The target was a bacterial MarR family transcriptional regulator.

Target sequence: MSEKKTTVSPLEEHLGLWMRRVSNHVSQRFADGLAAREIAVAEWVLLRELFNAAAEPSALAERIGMTRGAITKIVDKLVAKGFAQRVSREDDRRFQRVELTAAGKKIVPILAEIADANDAACFAGLHKSERTQLIALLKKLADTMELRYIPTE

Starting minibinder: MLTYEDVVDDMYIEAVANFWDRELTQAYVRRLERLRRRGGSEEEFERAYEQFRTAAREFFFYGSFPFDLQ

Predicted starting complex, target first:
């Protein structure tokens, strides 16, 4: 071992590598599944938030962790696709809410099934108890690291 | 025309869509803010956006560590 250093810790010894590889696969497979329906993942996020109730753009931005401008861009795409519409209050046209159209309400359950199937298929190699334990460990790490999933803005 | 606000919006949209690291995204937003304060051109904002996309994509594919890429 004197002339050439051949020992750098293999990346395969790092949990981070394996977490990244699994995450890459899960996210790519999901994006591909949505793309077959011409839905971007960011559009799915907004559709899901709107499924139960109309919302103001500022509330969507806060809950999702995007800027208001980003929400506007996604809403514009959903409106163009016929899945969402903007409605004004009778007494204040500046106060707008975003709601799903009938088509939007119909497509959300379909996309939700794709999301559920993707998760099930990606983790099918784990027993139910192993999946439960993995979720618990990831939540413990997230709490220990004080991670936040969505900024409050 | 590519403004500071447009680039920040697109950074967050793409990060959410691709499950890119939130802290990495916020770091690049702060770098973009500094560029805006120095009077960055539209061309410089475009380059900053592409730098973010490159870093986030490589981080996503190759690295479990923020500082080491494979």
């Amino acid at each position: 071992m004197s002339e050439k250093k051949t020992t750098v810790s293999p990346l395969e010894e790092h949990l981070g590598l394996w977490m990244r590889r699994v995450s890459n696969h899960v996210s790519q497979r999901f994006a591909d599944g949505l793309a077959a329906r011409e839905i971007a993942v960011a559009e799915w996020v907004l559709l899901r938030e709107l499924f139960n109730a109309a919302a103001e753009p500022s509330a969507l931005a806060e809950r999702i962790g995007m800027t208001r401008g980003a929400i506007t861009k996604i809403v514009d795409k959903l409106v163009a696709k016929g899945f969402a519409q903007r409605v004004s209050r009778e007494d204040d046209r500046r106060f707008q809410r975003v709601e799903l159209t009938a088509a939007g309400k119909k497509i959300v359950p379909i996309l939700a099934e794709i999301a559920d199937a993707n998760d099930a298929a990606c983790f099918a190699g784990l027993h139910k108890s192993e999946r439960t334990q993995l979720i618990a460990l990831l939540k413990k790490l997230a709490d220990t690291m004080e991670l936040r999933y969505i900024p409050t803005e | 025309m590519l403004t500071y606000e447009d680039v920040v919006d697109d950074m967050y949209i793409e990060a959410v869509a691709n499950f890119w690291d939130r802290e990495l995204t916020q770091a690049y937003v702060r770098r973009l803010e500094r560029l805006r304060r120095r009077g960055g051109s539209e061309e410089e904002f475009e380059r900053a956006y592409e730098q973010f996309r490159t870093a986030a994509r490589e981080f996503f594919f190759y690295g479990s560590f923020p500082f080491d890429l494979q």

All the structures and binding effects here, however plausible, were computed and not measured.

The first mutant was Asp10Asn + Arg22Tyr + Phe60Lys. Binder Asp10, in helix 1, formed a salt bridge with target Lys73, while Arg22 in helix 2 grazed target Gly65. Phe60, in helix 3, lay against target Arg20 and Asn24, with a backbone hydrogen bond to the latter. The combination was predicted to stabilize the complex and became the baseline. Asn10 hydrogen-bonded to Lys73, Tyr22 rested on Gly65 and bonded to its backbone, and Lys60 kept the Asn24 contacts. Binder Asp9 also gained a salt bridge to Lys73 and a bond to the target's Ala70 backbone. That may have helped, but no single substitution could be credited.

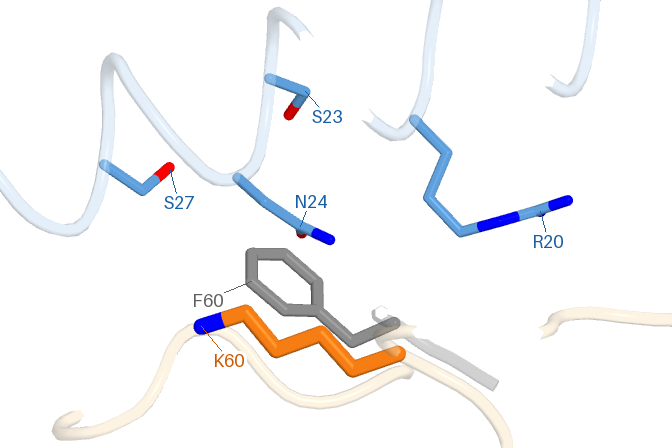
Phe60Lys near target Arg20, Asn24 and Ser27, with the old side chain gray, the new one orange and target residues blue. Throughout, dashed lines are the polar contacts of just the one model drawn; the text goes by what most predictions agree on, which may be fewer bonds.

Next came Asp9Glu + Lys60Thr. Asp9, in helix 1, hydrogen-bonded to target Thr67 and Ala70, paired with Lys73 and sat against Gly69; Lys60 touched target Asn24. The pair was predicted to destabilize the complex severely. No reliable binding pose emerged, so the contacts could not show which substitution was responsible.

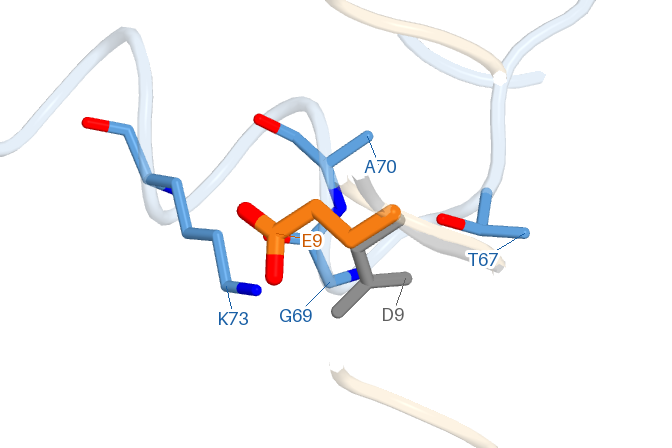
Asp9Glu, laid onto the earlier pose, beside target Thr67, Gly69, Ala70 and Lys73.

Phe19His altered a binder loop residue that lay against target Ser27 and Val41. It was predicted to destabilize the complex. His19 kept Ser27 but lost Val41, and the binder shifted. The smaller, more polar ring was probably a poorer partner for valine.

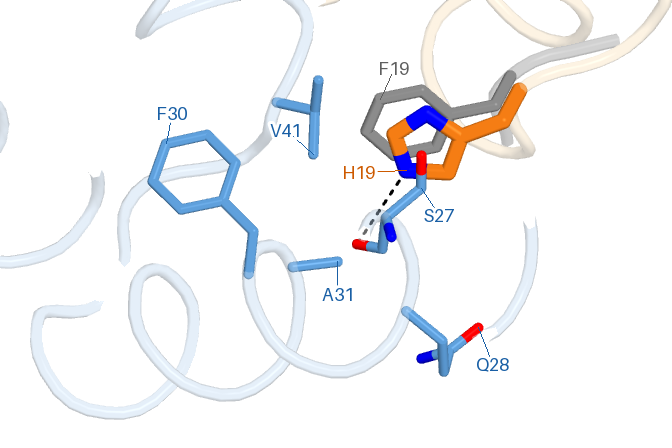
Phe19His among target Ser27, Gln28, Phe30, Ala31 and Val41.

Asp9Glu was then tried alone, again replacing the aspartate that linked target Thr67, Ala70 and Lys73. A large destabilization was predicted, and the binder had no dependable pose. Glutamate keeps the charge but adds a methylene, so this site apparently needed the carboxylate at aspartate's reach. This substitution was enough to account for the earlier result with Lys60Thr.

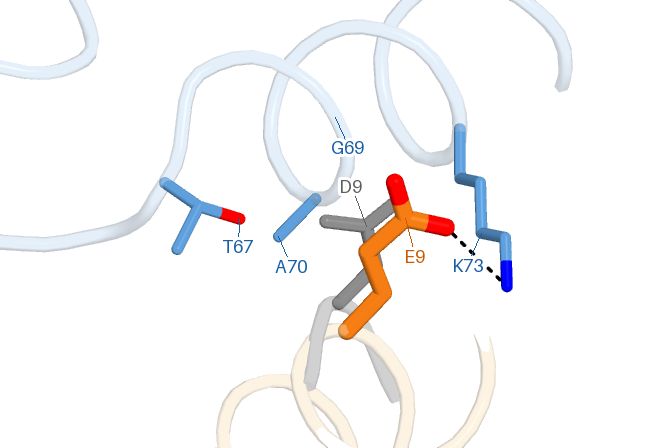
Asp9Glu with target Thr67, Gly69, Ala70 and Lys73.

Val8Ala + Asn10Asp + Ile13Trp all fell in helix 1. Val8 brushed target Thr67, Asn10 bonded to Lys73, and Ile13 nestled against Ala70, Lys73 and Ile74. This mutant was predicted to destabilize the complex greatly and could not be placed with confidence. Crowding by the bulky tryptophan seemed the likeliest cause, since the starting design had accommodated Asp10, though the substitutions were not separated.

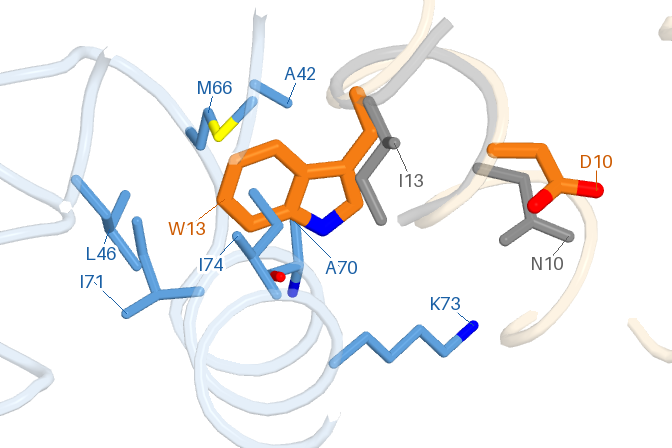
Ile13Trp and Asn10Asp, overlaid on the earlier pose, near target Met66, Ala70, Lys73 and Ile74.

Ala17Asn replaced a helix 1 residue that only just reached target Val41. It was predicted to stabilize the complex substantially and was carried into the baseline. Asn17 hydrogen-bonded to the backbone of target Val41 and Ala42, and binder Val16 now packed against Val41. The amide probably satisfied main-chain groups that a methyl could not, anchoring this end of the helix.

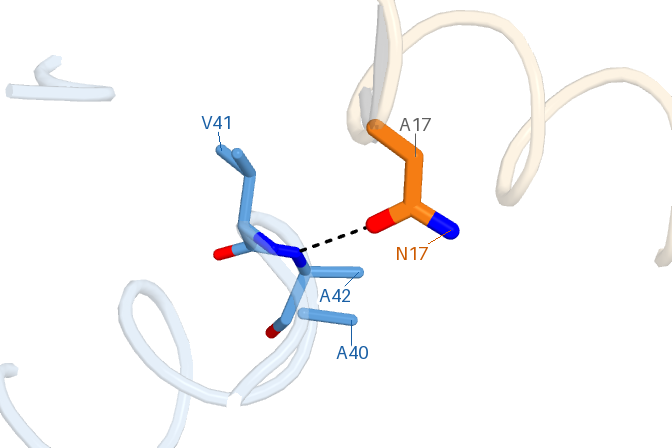
Ala17Asn next to target Ala40, Val41 and Ala42.

Ile13Phe put a ring where isoleucine had met target Ala70, Lys73 and Ile74. The prediction was a strongly destabilized complex. Phe13 kept those partners and added target Met66, and binder Lys60 gained a bond to Asn24, but Asn10 lost its bond to Lys73. As suspected for tryptophan, the ring may have been too large to fit without disturbing its neighbors. Touching more of the target did not mean fitting it better.

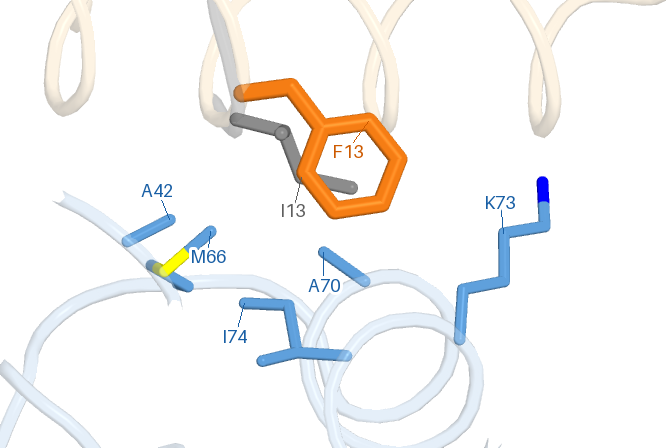
Ile13Phe among target Ala42, Met66, Ala70, Lys73 and Ile74.

In Tyr12Leu + Glu14Asp + Tyr22Phe, the original helix 1 tyrosine covered target Met66 and Thr67, Glu14 had no lasting target contact, and Tyr22 bonded to Gly65. Predicted stability was essentially unchanged, so the baseline stayed. Leu12 covered the same residues, Asp14 and Phe22 made no steady contact, and Lys60 gained a bond to target Asn24. Position 12 seemed to need hydrophobic bulk more than an aromatic ring.

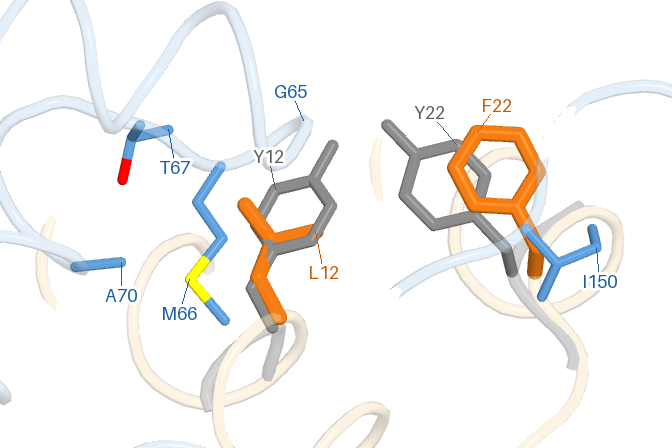
Tyr12Leu and Tyr22Phe near target Gly65, Met66, Thr67 and Ala70.

Tyr12Ala cut that same side chain over target Met66 and Thr67 down to a methyl. This was predicted to destabilize the complex markedly. Ala12 hardly reached Met66 and Ala70, binder Asp9 lost its salt bridge, and Tyr22 came away from Gly65. Bulk at position 12, which leucine had preserved, likely supported the surrounding contacts too.

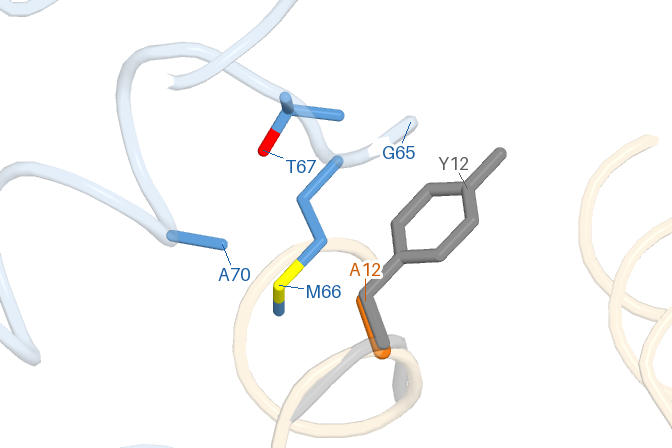
Tyr12Ala beside target Gly65, Met66, Thr67 and Ala70.

Asp9Glu + Phe19Val changed both the aspartate bound to target Thr67, Ala70 and Lys73 and the ring on target Ser27 and Val41. Heavy destabilization was predicted, with no trustworthy pose. Since Asp9Glu had done that alone, little could be learned about valine.

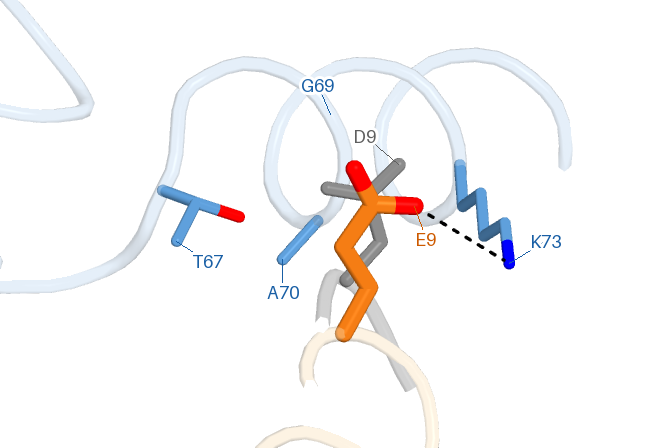
Asp9Glu and the nearby target residues Thr67, Gly69, Ala70 and Lys73.

Asp9Gln + Tyr62Gln combined a neutral amide at the same Lys73-binding position with a change in helix 3, where Tyr62 made a backbone hydrogen bond to target Arg20. Together they were predicted to destabilize the complex. Gln9 touched Gly69 and Ala70 without any of aspartate's polar bonds, binder Asp6 lost its salt bridge to Lys73, and Gln62 merely skimmed Arg20. Lys60 gained a bond to Asn24, but the loss of charge pairing probably mattered more.

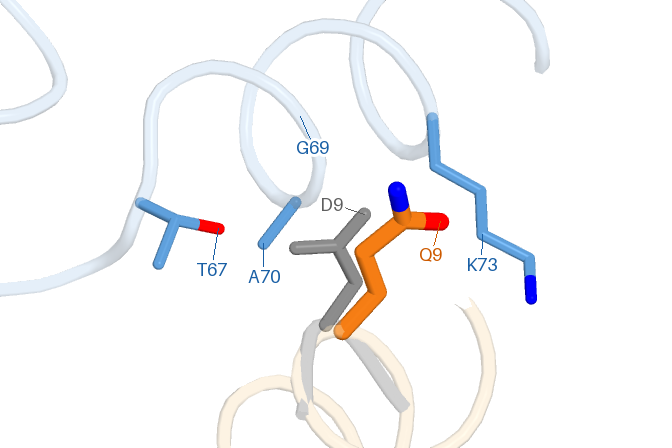
Asp9Gln facing target Thr67, Gly69, Ala70 and Lys73.

Lys60Phe + Tyr62Phe replaced helix 3 residues whose backbones bonded to target Asn24 and Arg20, respectively. The predicted effect was neutral, and neither was kept. Phe62 barely met Arg20, but the backbones of binder Phe59 and Phe60 bonded to it, and Phe60 retained Asn24 while reaching target Gln28. Neighboring main-chain groups could apparently stand in for one another here.

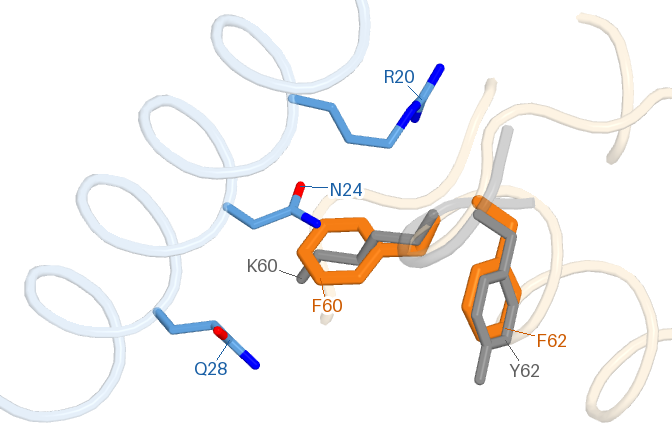
Lys60Phe and Tyr62Phe with target Arg20, Asn24 and Gln28.

Tyr22Ser + Tyr62Glu removed the tyrosines bonded to target Gly65 and Arg20. The complex was predicted to be about as stable as before, and the baseline stood. Ser22 had no steady contact, Glu62 only brushed Arg20, and Lys60 added a bond to Asn24. Both tyrosines therefore looked dispensable.

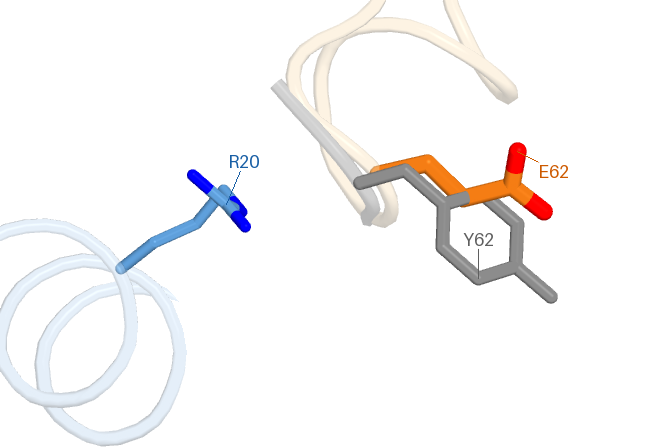
Tyr62Glu beside target Arg20.

Phe19Arg + Lys60Glu swapped the loop ring on target Ser27 and Val41 and reversed the charge next to target Asn24. The mutant was predicted to be far less stable as a complex. Arg19 touched Ser27 and Ala31 and hydrogen-bonded to Gln28, but left Val41, while Glu60 kept only the backbone bond to Asn24. As with histidine, the pose moved, suggesting that Phe19 helped seat the binder on Val41, although Glu60 may have shared the blame.

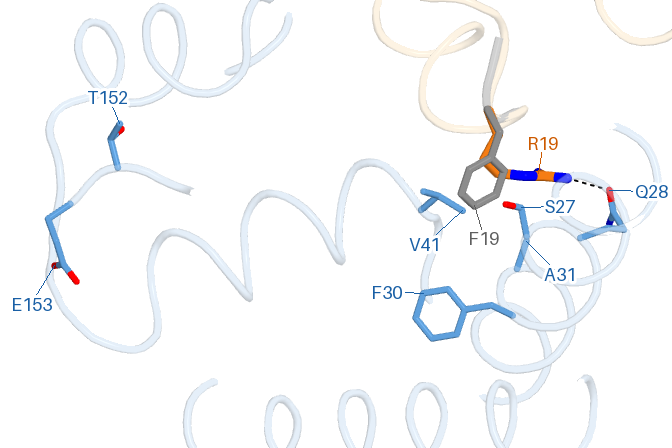
Phe19Arg near target Ser27, Gln28, Ala31 and Val41.

Ala48Val + Phe61Glu both lay in helix 3, where Ala48 had no steady target contact and Phe61 lightly touched target Arg20 and Asn24. They were predicted to stabilize the complex and joined the baseline. Val48 stayed off the interface, while the Glu61 backbone bonded to Arg20. An acid near that arginine may have been favorable, but no salt bridge appeared, and an effect of Val48 within the binder could not be excluded.

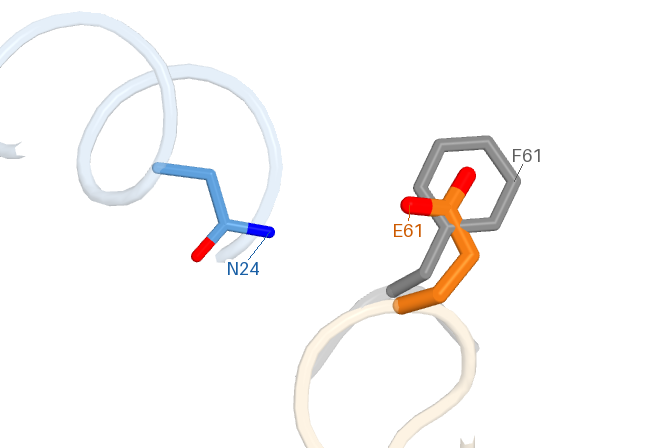
Phe61Glu next to target Asn24.

Asp9Tyr + Asn17Glu changed the helix 1 residues bonded to target Thr67, Ala70 and Lys73 and to the Val41 and Ala42 backbone. The computed result was a sharp destabilization. Tyr9 merely leaned on Lys73, and Glu17 held Val41 but lost Ala42. Binder Tyr12 gained Ala70, yet Asn10 lost its bond to Lys73 and Ile13 lost Ala70 and Lys73. The oversized ring plausibly pried the helix away, though either substitution could have contributed.

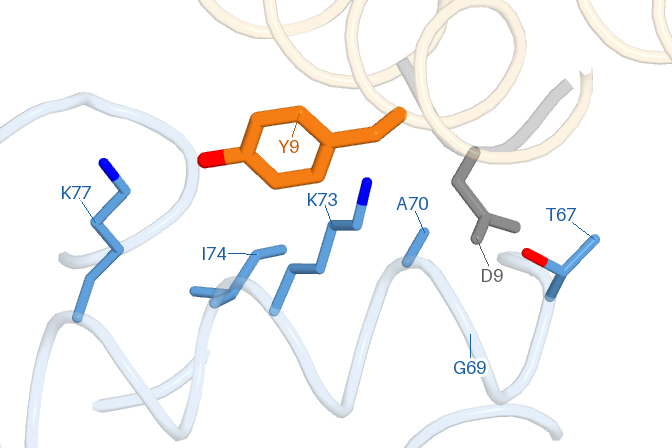
Asp9Tyr among target Thr67, Gly69, Ala70 and Lys73.

The best design overall carried Asp10Asn + Ala17Asn + Arg22Tyr + Ala48Val + Phe60Lys + Phe61Glu, and its complex was predicted to be much more stable than the starting one.

Final minibinder: MLTYEDVVDNMYIEAVNNFWDYELTQAYVRRLERLRRRGGSEEEFERVYEQFRTAAREFKEYGSFPFDLQ

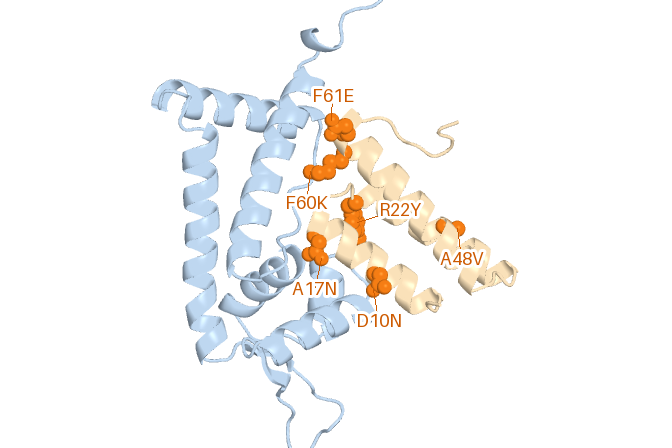
The final complex, with the target pale blue, the binder pale orange and side chains that differ from the start as orange spheres.

For this target, the predictions favored an interface carried by binder helix 1 and the following loop. They called for a short acid, Asp9, between target Thr67 and Lys73, with Asp6 and Asn10 also engaging that lysine, and for Asn17 to bond to the Val41 and Ala42 backbone. The preferred packing came from tyrosine or leucine at 12 over target Met66, a compact Ile13 against Ala70 and Ile74, and Phe19 on Val41, with Val16 alongside. Binder positions 22 and 62 were permissive, and helix 3 met target Arg20 and Asn24 largely through its backbone. The predictions argued against longer side chains at 9, even with the same charge, as well as aromatic rings at 13, alanine at 12 and polar replacements at 19.